The target is bacterial thioredoxin: MNHVQTIEAINEMKEQNDLSLLYISRTQCSVCHALLPQVEELLEEKYPSVAAVHVNADELPEIAGEYSIFTVPVMIVFAEGKEMFRKARFVPMEEFDQQLGKLKEAMEA

The starting binder is an antibody Fv: VH: QITLKESGPTLVKPTQTLTLTCTFSGFSLNEGLVWVSWIRQPPGKALEWLASIKSEDSGAYNPSLKSRLTVTKDTSKNQVVLTMTNMDPVDTATYYCARLYYSSFDYWGQGTLVTVSS VL: DIQMTQSPSSLSTSVGDRVTITCRASQDISISLAWYQQKPGKAPKLLIYDADKLESGVASRFSGSGSGTDFTFTISSLQPEDVATYFCQQSIWSSITFGQGTKLEIK

This is the structural model for those sequences.
Amino acid sequence: MNHVQTIEAINEMKEQNDLSLLYISRTQCSVCHALLPQVEELLEEKYPSVAAVHVNADELPEIAGEYSIFTVPVMIVFAEGKEMFRKARFVPMEEFDQQLGKLKEAMEA
Amino acid sequence: QITLKESGPTLVKPTQTLTLTCTFSGFSLNEGLVWVSWIRQPPGKALEWLASIKSEDSGAYNPSLKSRLTVTKDTSKNQVVLTMTNMDPVDTATYYCARLYYSSFDYWGQGTLVTVSS
Amino acid sequence: DIQMTQSPSSLSTSVGDRVTITCRASQDISISLAWYQQKPGKAPKLLIYDADKLESGVASRFSGSGSGTDFTFTISSLQPEDVATYFCQQSIWSSITFGQGTKLEIK
């Protein structure tokens, strides 16, 4: 997952891709460290068409204000640049997979 | 040492606009997941979150009150300003300024009682 | 919009007793829940964050547990200075809501 450090890079991803995911973490976050590999594995295996970027909120503090982030980790899924849903803290992969899958099917219909 | 202090009027008439200032020290809004927030508490009732601010364009607002609220900041003075329009006697409450640090309010001002009365 | 429901609304018990207060979220908030103590005329004080983490300088008789929608706050042995109102709070998404509070008194 590409690590980006600007709001502009996030906006480019959202504009250039039908489905995209923003992953927000911080440096000292054990939950973020544990969750990120699971998300990467799911996208690689089932959703290779979803573009994804990773932002560290300690490196880009503006991210918190831009996306109203009170905590980490947060995942935000966009369709055609519009936020569709988000998940925070402990994220069950089965639940995330189901919701992302429903969104992808809806876009293909 | 982290401190926050509320200042502003303690008596406001119905329909007037309330303006409160939070002066804070010991931390920066430019670091991590840190916000300055306004919370109110009517006498004997629950706390109600009003708004949080991190940058000039990044206010988060209680949806039920959003049309009446504006928060702004002056980074050079470590100040956050709450504006609440069309005050009513039901808005009588203690208004707190607090630091939101990674989803929890770890430091609070002493609060200021604002009475809305004719 | 996430509603937080506390139970009970008030509680009267004896020094040394175990106190349990519950908080229920209207939807899954993971572990993004905090507990506060508020004494009359004072600002709230953070006791517990992330559902079960004790804030620095807070007495070890206070604890929290739970995840998802059901959360519990416990005082293992009530002390006279613990007479206060206790609130839960969530902030998992773009809004913040508090429970209505539990007033704790000593018999």
């Amino acid at each position: 997952m590409n690590h980006v450090q600007t709001i502009e890079a996030i906006n480019e991803m959202k504009e250039q891709n039908d489905l995209s995911l923003l992953y927000i973490s911080r440096t000292q976050c054990s939950v973020c460290h544990a969750l990120l590999p699971q998300v990467e594995e799911l996208l690689e295996e089932k959703y290779p068409s979803v573009a994804a970027v990773h932002v560290n909120a300690d490196e880009l503090p503006e991210i918190a204000g831009e996306y109203s982030i009170f905590t980490v980790p947060v995942m935000i899924v966009f369709a055609e640049g519009k936020e569709m849903f988000r998940k925070a803290r402990f994220v069950p992969m089965e639940e995330f997979d189901q919701q992302l899958g429903k969104l992808k099917e809806a876009m293909e219909a | 040492q982290i401190t926050l202090k509320e200042s502003g009027p303690t008596l406001v008439k119905p329909t007037q606009t309330l303006t409160l200032t939070c002066t804070f020290s010991g931390f920066s809004l430019n670091e991590g997941l840190v916000w300055v927030s306004w919370i109110r508490q009517p006498p004997g009732k629950a706390l109600e979150w009003l708004a949080s601010i991190k940058s000039e364009d990044s206010g988060a607002y209680n949806p039920s009150l959003k049309s009446r609220l504006t928060v702004t900041k002056d980074t050079s003075k470590n100040q956050v300003v709450l504006t609440m329009t069309n005050m009513d006697p039901v808005d009588t409450a203690t208004y707190y300024c607090a630091r939101l640090y990674y989803s929890s309010f770890d430091y609070w001002g002493q609060g200021t009682l604002v009475t809305v009365s004719s | 919009d996430i509603q937080m429901t506390q139970s009970p609304s008030s509680l009267s018990t004896s020094v040394g007793d175990r106190v349990t207060i519950t908080c229920r979220a209207s939807q899954d908030i993971s572990i993004s829940l905090a507990w506060y103590q508020q004494k009359p005329g004072k600002a709230p004080k953070l006791l517990i964050y992330d559902a079960d983490k004790l804030e620095s300088g807070v007495a070890s008789r206070f604890s929290g547990s739970g995840s998802g929608t059901d959360f519990t706050f416990t005082i293992s042995s009530l002390q006279p200075e613990d007479v206060a109102t206790y609130f839960c709070q969530q902030s998992i998404w773009s809004s913040i809501t508090f429970g209505q509070g539990t007033k704790l008194e000593i018999k």

Binder residues carry H: or L: for the heavy or light chain and are numbered sequentially along each, while target residues have no prefix. The heavy chain covers the target's P61–G65 helical stretch and S68–V72 loop, reaching R26 and D58. The light chain meets F70 and the stretch from R86 to F90. Every structure and binding effect described here is computed, not measured.

Each mutant is built on and compared with the current lead, initially the starting design, and its mutations are kept only if it does better.

What happens with H:Y102W, which replaces a CDR-H3 tyrosine that hydrogen-bonds to R26 and D58? The mutant underperforms in silico. Tryptophan rests against R26 and V72 but makes neither hydrogen bond, suggesting that a larger ring cannot replace the polar tip.

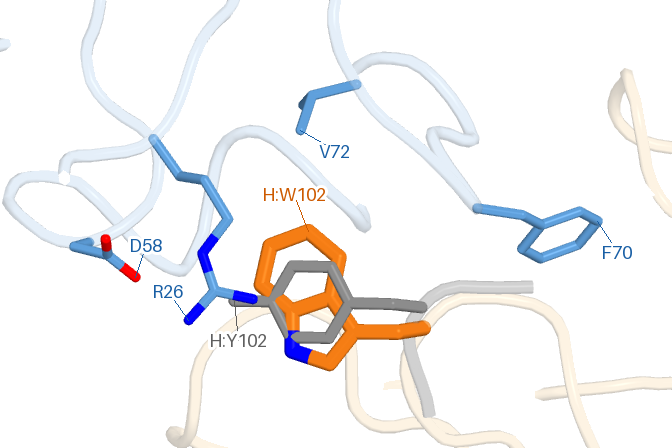
H:Y102W near R26, D58 and V72, with the old side chain gray, the new one orange and target residues blue. Each close-up shows one of several predicted models, with close polar atoms joined by dashes; the text follows the consensus of the predictions, so the two can differ.

In CDR-L3, L:W93 lies against R86, while L:S94 grazes S68 and F70. How does L:W93E + L:S94L fare? Predicted binding is weaker. Leucine settles on S68, but glutamate only brushes F70. Losing the aromatic contact with R86 may be the cost, though the two mutations cannot be separated.

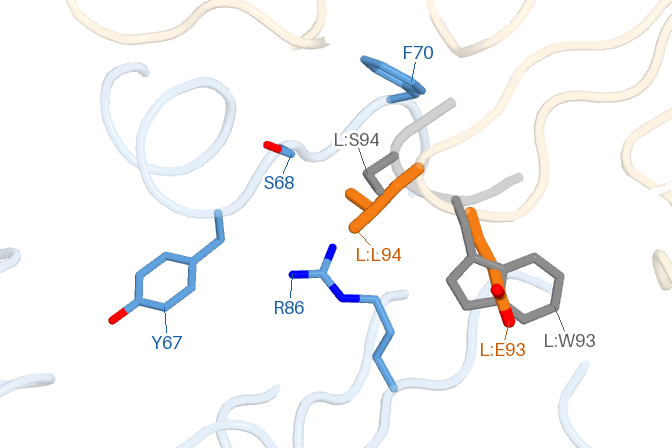
L:W93E + L:S94L beside S68, F70 and R86.

H:W35 in CDR-H1 contacts A64, G65, S68 and F70 and hydrogen-bonds to the I69 backbone, whereas H:Y101 hardly reaches R26. What does H:W35V + H:Y101W do? Predicted binding is far weaker, and no reliable pose emerges. Valine probably cannot fill the tryptophan's space, although added bulk at H:101 could also interfere.

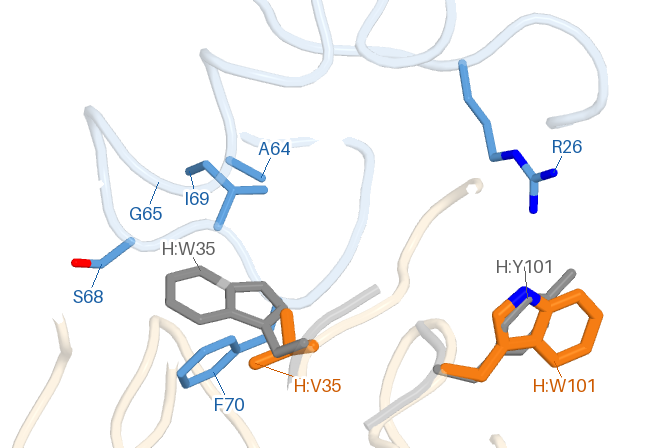
H:W35V + H:Y101W laid onto the earlier pose, near R26, A64, I69 and F70.

What about H:G32A, at a CDR-H1 glycine that skims A57, D58 and P61? This mutant outperforms in silico and becomes the current lead. The new methyl group meets D58, and neighbouring H:L33 trades A57 and A64 for R26. Alanine may fill a small gap or steady the loop.

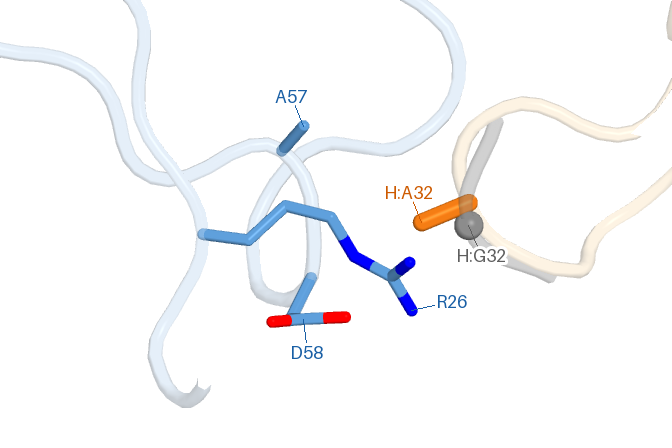
H:G32A with R26, A57 and D58.

H:K54 in CDR-H2 now touches A64 and G65, and L:I31 in CDR-L1 leans on R89 and F90. Where does H:K54Y + L:I31D take the design? Predicted binding is stronger, and both mutations are kept. Tyrosine adds contact with P61 and a hydrogen bond to its backbone. Aspartate stays against F90 and forms a salt bridge with R89, which already pairs with L:D50. Either change could explain the gain.

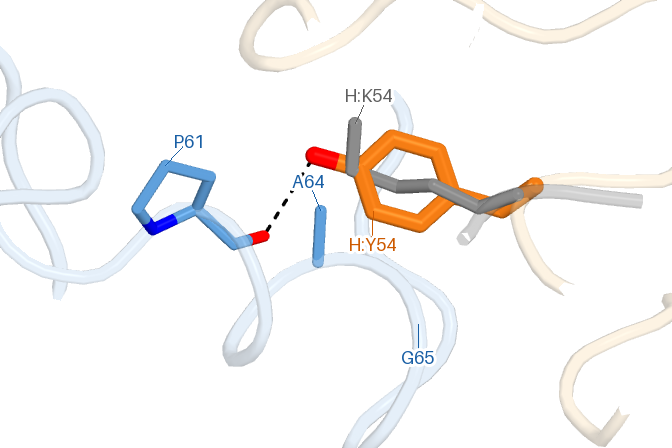
H:K54Y with P61, A64 and G65.

How does H:Y102W behave in this setting, where the tyrosine touches V72 and hydrogen-bonds to R89? It underperforms again in silico. Tryptophan contacts R26 and V72 without a hydrogen bond, which again points to the value of a polar tip.

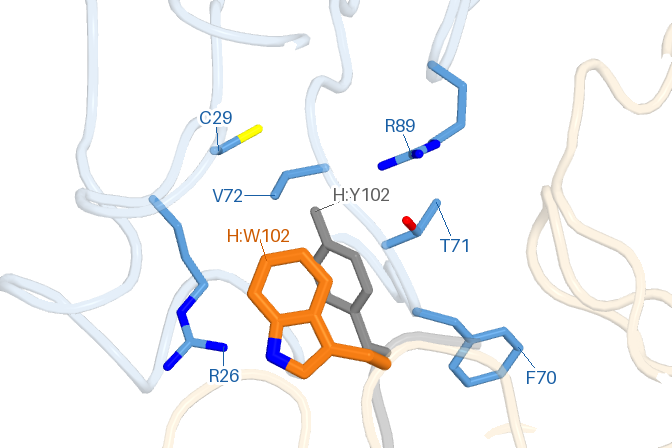
H:Y102W among R26, V72 and R89.

L:D28 sits near the similarly charged E95, while L:S30 touches R89 and hydrogen-bonds to the F90 backbone. What follows from L:D28G + L:S30N? The result is weaker predicted binding. Glycine makes no lasting contact, and asparagine bonds to the backbones of A88 and F90. These contacts do not explain the loss, though glycine might loosen the loop.

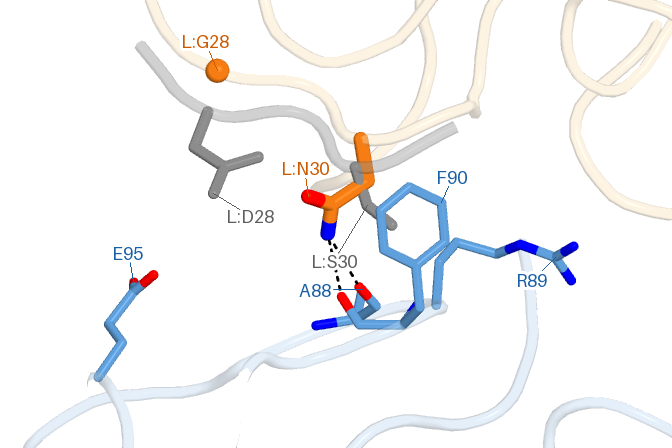
L:D28G + L:S30N near A88, R89, F90 and E95.

What if L:D31I alone restores isoleucine, replacing the aspartate that pairs with R89 and touches F90? The mutant underperforms by a wide margin in silico. Isoleucine touches both residues but cannot form a salt bridge, and the hydrogen bond from H:Y101 to R26 also disappears. This single change suggests that negative charge at L:31 matters greatly.

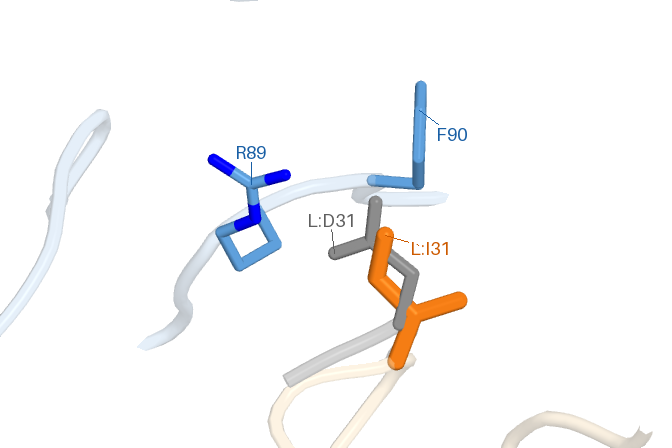
L:D31I beside R89 and F90.

And H:W35L + L:D31I, which replaces both that R89 partner and the tryptophan spanning G65, S68, I69 and F70? Predicted binding is weaker than the current lead's. Leucine retains only F70, isoleucine scarcely reaches R89, and H:Y54 switches its hydrogen bond from the backbone of P61 to that of I69. This rearrangement may be why the loss is milder than with L:D31I alone.

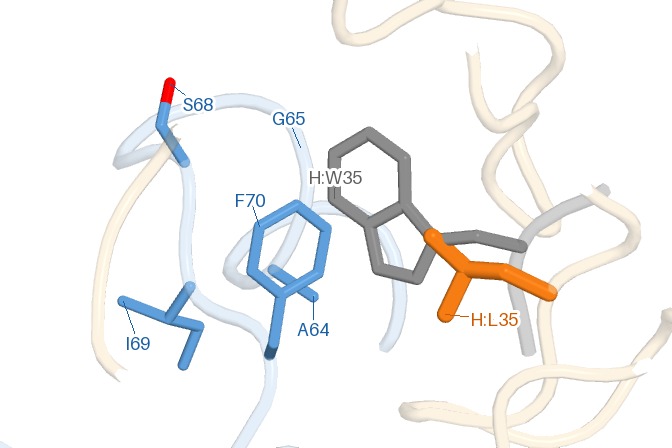
H:W35L with G65, S68, I69 and F70.

In CDR-H3, H:L100 rests on F70, while H:Y102 touches V72 and bonds to R89. What comes of H:L100Y + H:Y102D? Predicted binding is about the same, so neither is kept. The new tyrosine hydrogen-bonds to the F70 backbone, and aspartate gains a salt bridge with R26 and a backbone hydrogen bond to T71. However, H:S103 loses its hold on F70, so gains and losses plausibly cancel.

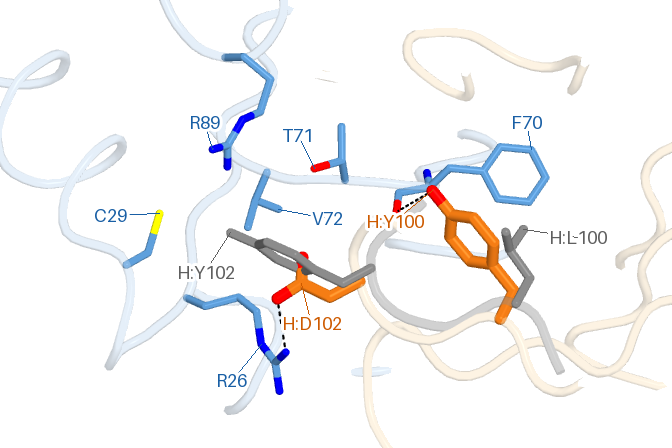
H:L100Y + H:Y102D among R26, F70, T71 and R89.

L:W93 now lies along R86, K87 and A88, and L:D31 still pairs with R89. How does L:D31I + L:W93G compare? Its predicted binding is far weaker. The salt bridge and those strand contacts vanish, as do the heavy chain's hydrogen bonds to I69 and P61. Since L:D31I alone is so costly, glycine's share is uncertain.

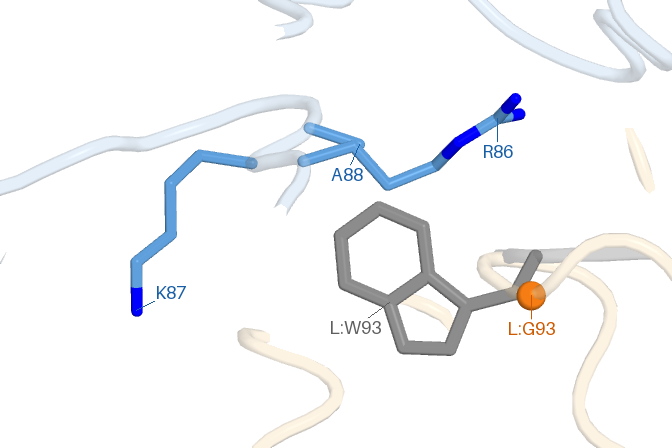
L:W93G with R86, K87 and A88.

What is the effect of H:S58R, at a CDR-H2 serine that touches G65? The mutant performs about equally in silico, and the current lead stands. Arginine keeps G65 and adds a salt bridge with E66. The cost of ordering a long side chain and removing its water may offset that pairing.

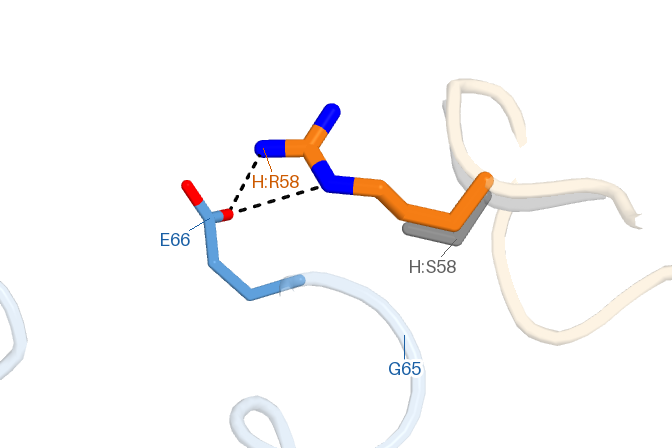
H:S58R beside G65 and E66.

How does L:S30L fare, replacing the serine that touches R89 and bonds to the F90 backbone? Predicted binding is far weaker, and the binder cannot be placed with confidence. Leucine's side chain cannot make that hydrogen bond and may crowd the site.

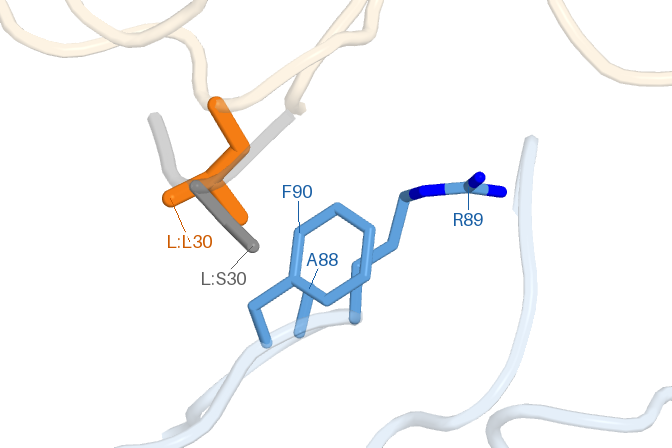
L:S30L with A88, R89 and F90.

H:Y54 covers P61, A64 and G65, and L:W93 covers R86 through A88. What does H:Y54R + L:W93Y bring? It outperforms in silico and takes over as the current lead. Arginine keeps the A64 contact and the bond to the P61 backbone, tyrosine preserves the strand contacts, and H:W35 regains A64. The contacts do not clearly explain the gain, and neither mutation can be credited alone.

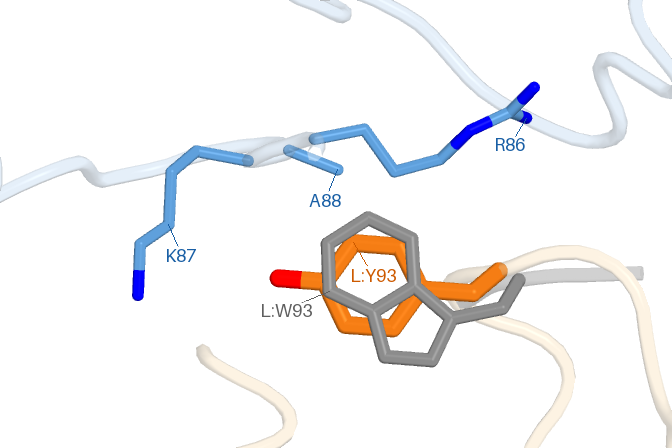
L:W93Y with R86, K87 and A88.

H:R54 now bonds to the P61 backbone and touches A64, while L:S94 grazes S68 and F70. What does H:R54K + L:S94H change? Predicted binding stays about level, and neither is kept. Lysine lies against P61, A64 and G65 without the hydrogen bond, and histidine only brushes F70. Broader contact may make up for the missing bond.

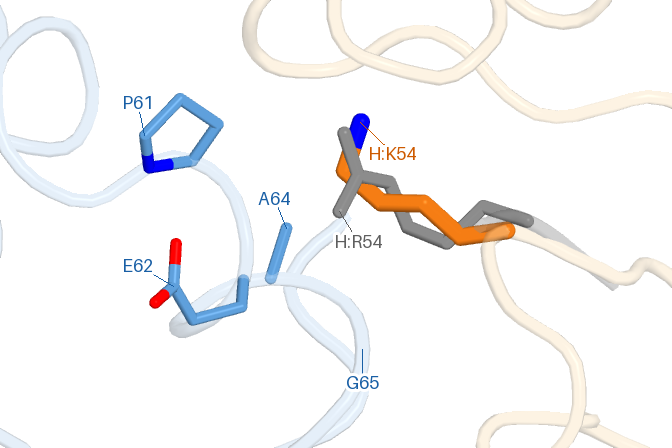
H:R54K near P61, E62, A64 and G65.

What about H:A32E + H:W35I, where alanine now skims R26, A57 and D58, and tryptophan holds A64, G65 and S68 through F70? The mutant underperforms severely in silico, with no dependable pose. Isoleucine lacks tryptophan's reach and hydrogen-bond donor, and glutamate may repel D58, so either could be responsible.

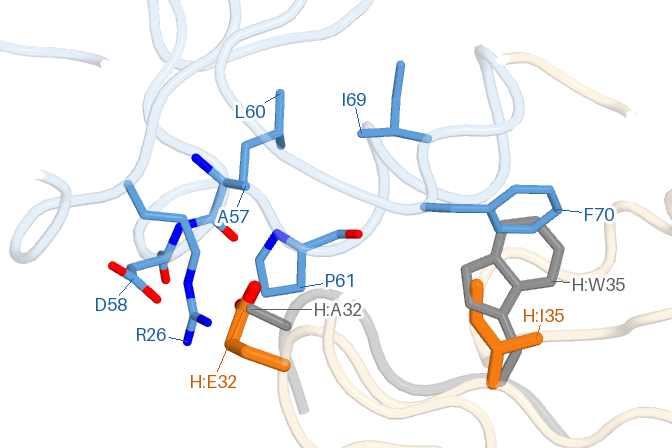
H:A32E + H:W35I laid onto the earlier pose, near R26, D58, I69 and F70.

The best design carries H:G32A + H:K54R + L:I31D + L:W93Y, with a confidently modelled interface and far stronger predicted binding than the start: VH: QITLKESGPTLVKPTQTLTLTCTFSGFSLNEALVWVSWIRQPPGKALEWLASIRSEDSGAYNPSLKSRLTVTKDTSKNQVVLTMTNMDPVDTATYYCARLYYSSFDYWGQGTLVTVSS VL: DIQMTQSPSSLSTSVGDRVTITCRASQDISDSLAWYQQKPGKAPKLLIYDADKLESGVASRFSGSGSGTDFTFTISSLQPEDVATYFCQQSIYSSITFGQGTKLEIK

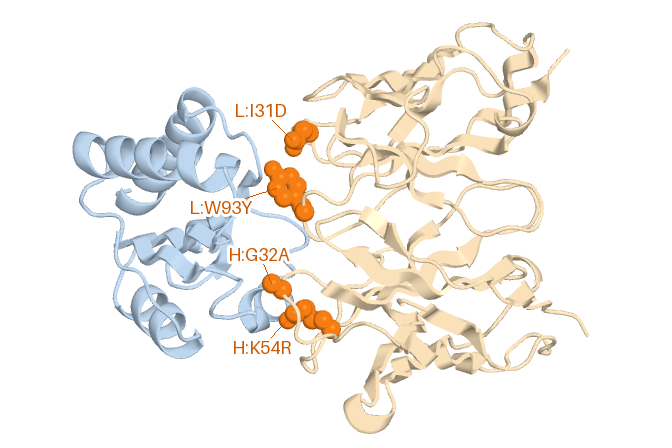
The final complex, with the target pale blue, the binder pale orange and side chains that differ from the start as orange spheres.

Against this target, the predictions most clearly favor an aspartate at L:31, joining L:D50 around R89. Nearby they favor a small hydrogen-bonding residue at L:30 and an aromatic ring at L:93 along R86–A88. F70 is held by H:W35, H:L100, H:S103 and L:I96, with H:L33 covering the adjoining loop. Alanine suits H:32, a polar tip suits H:102, and H:54 accepts long side chains that reach the helix. The predictions argue against greasy residues at L:30 or L:31, tryptophan at H:102 and probably a smaller residue at H:35, although that position is only changed alongside others. An extra salt bridge does not by itself ensure stronger predicted binding.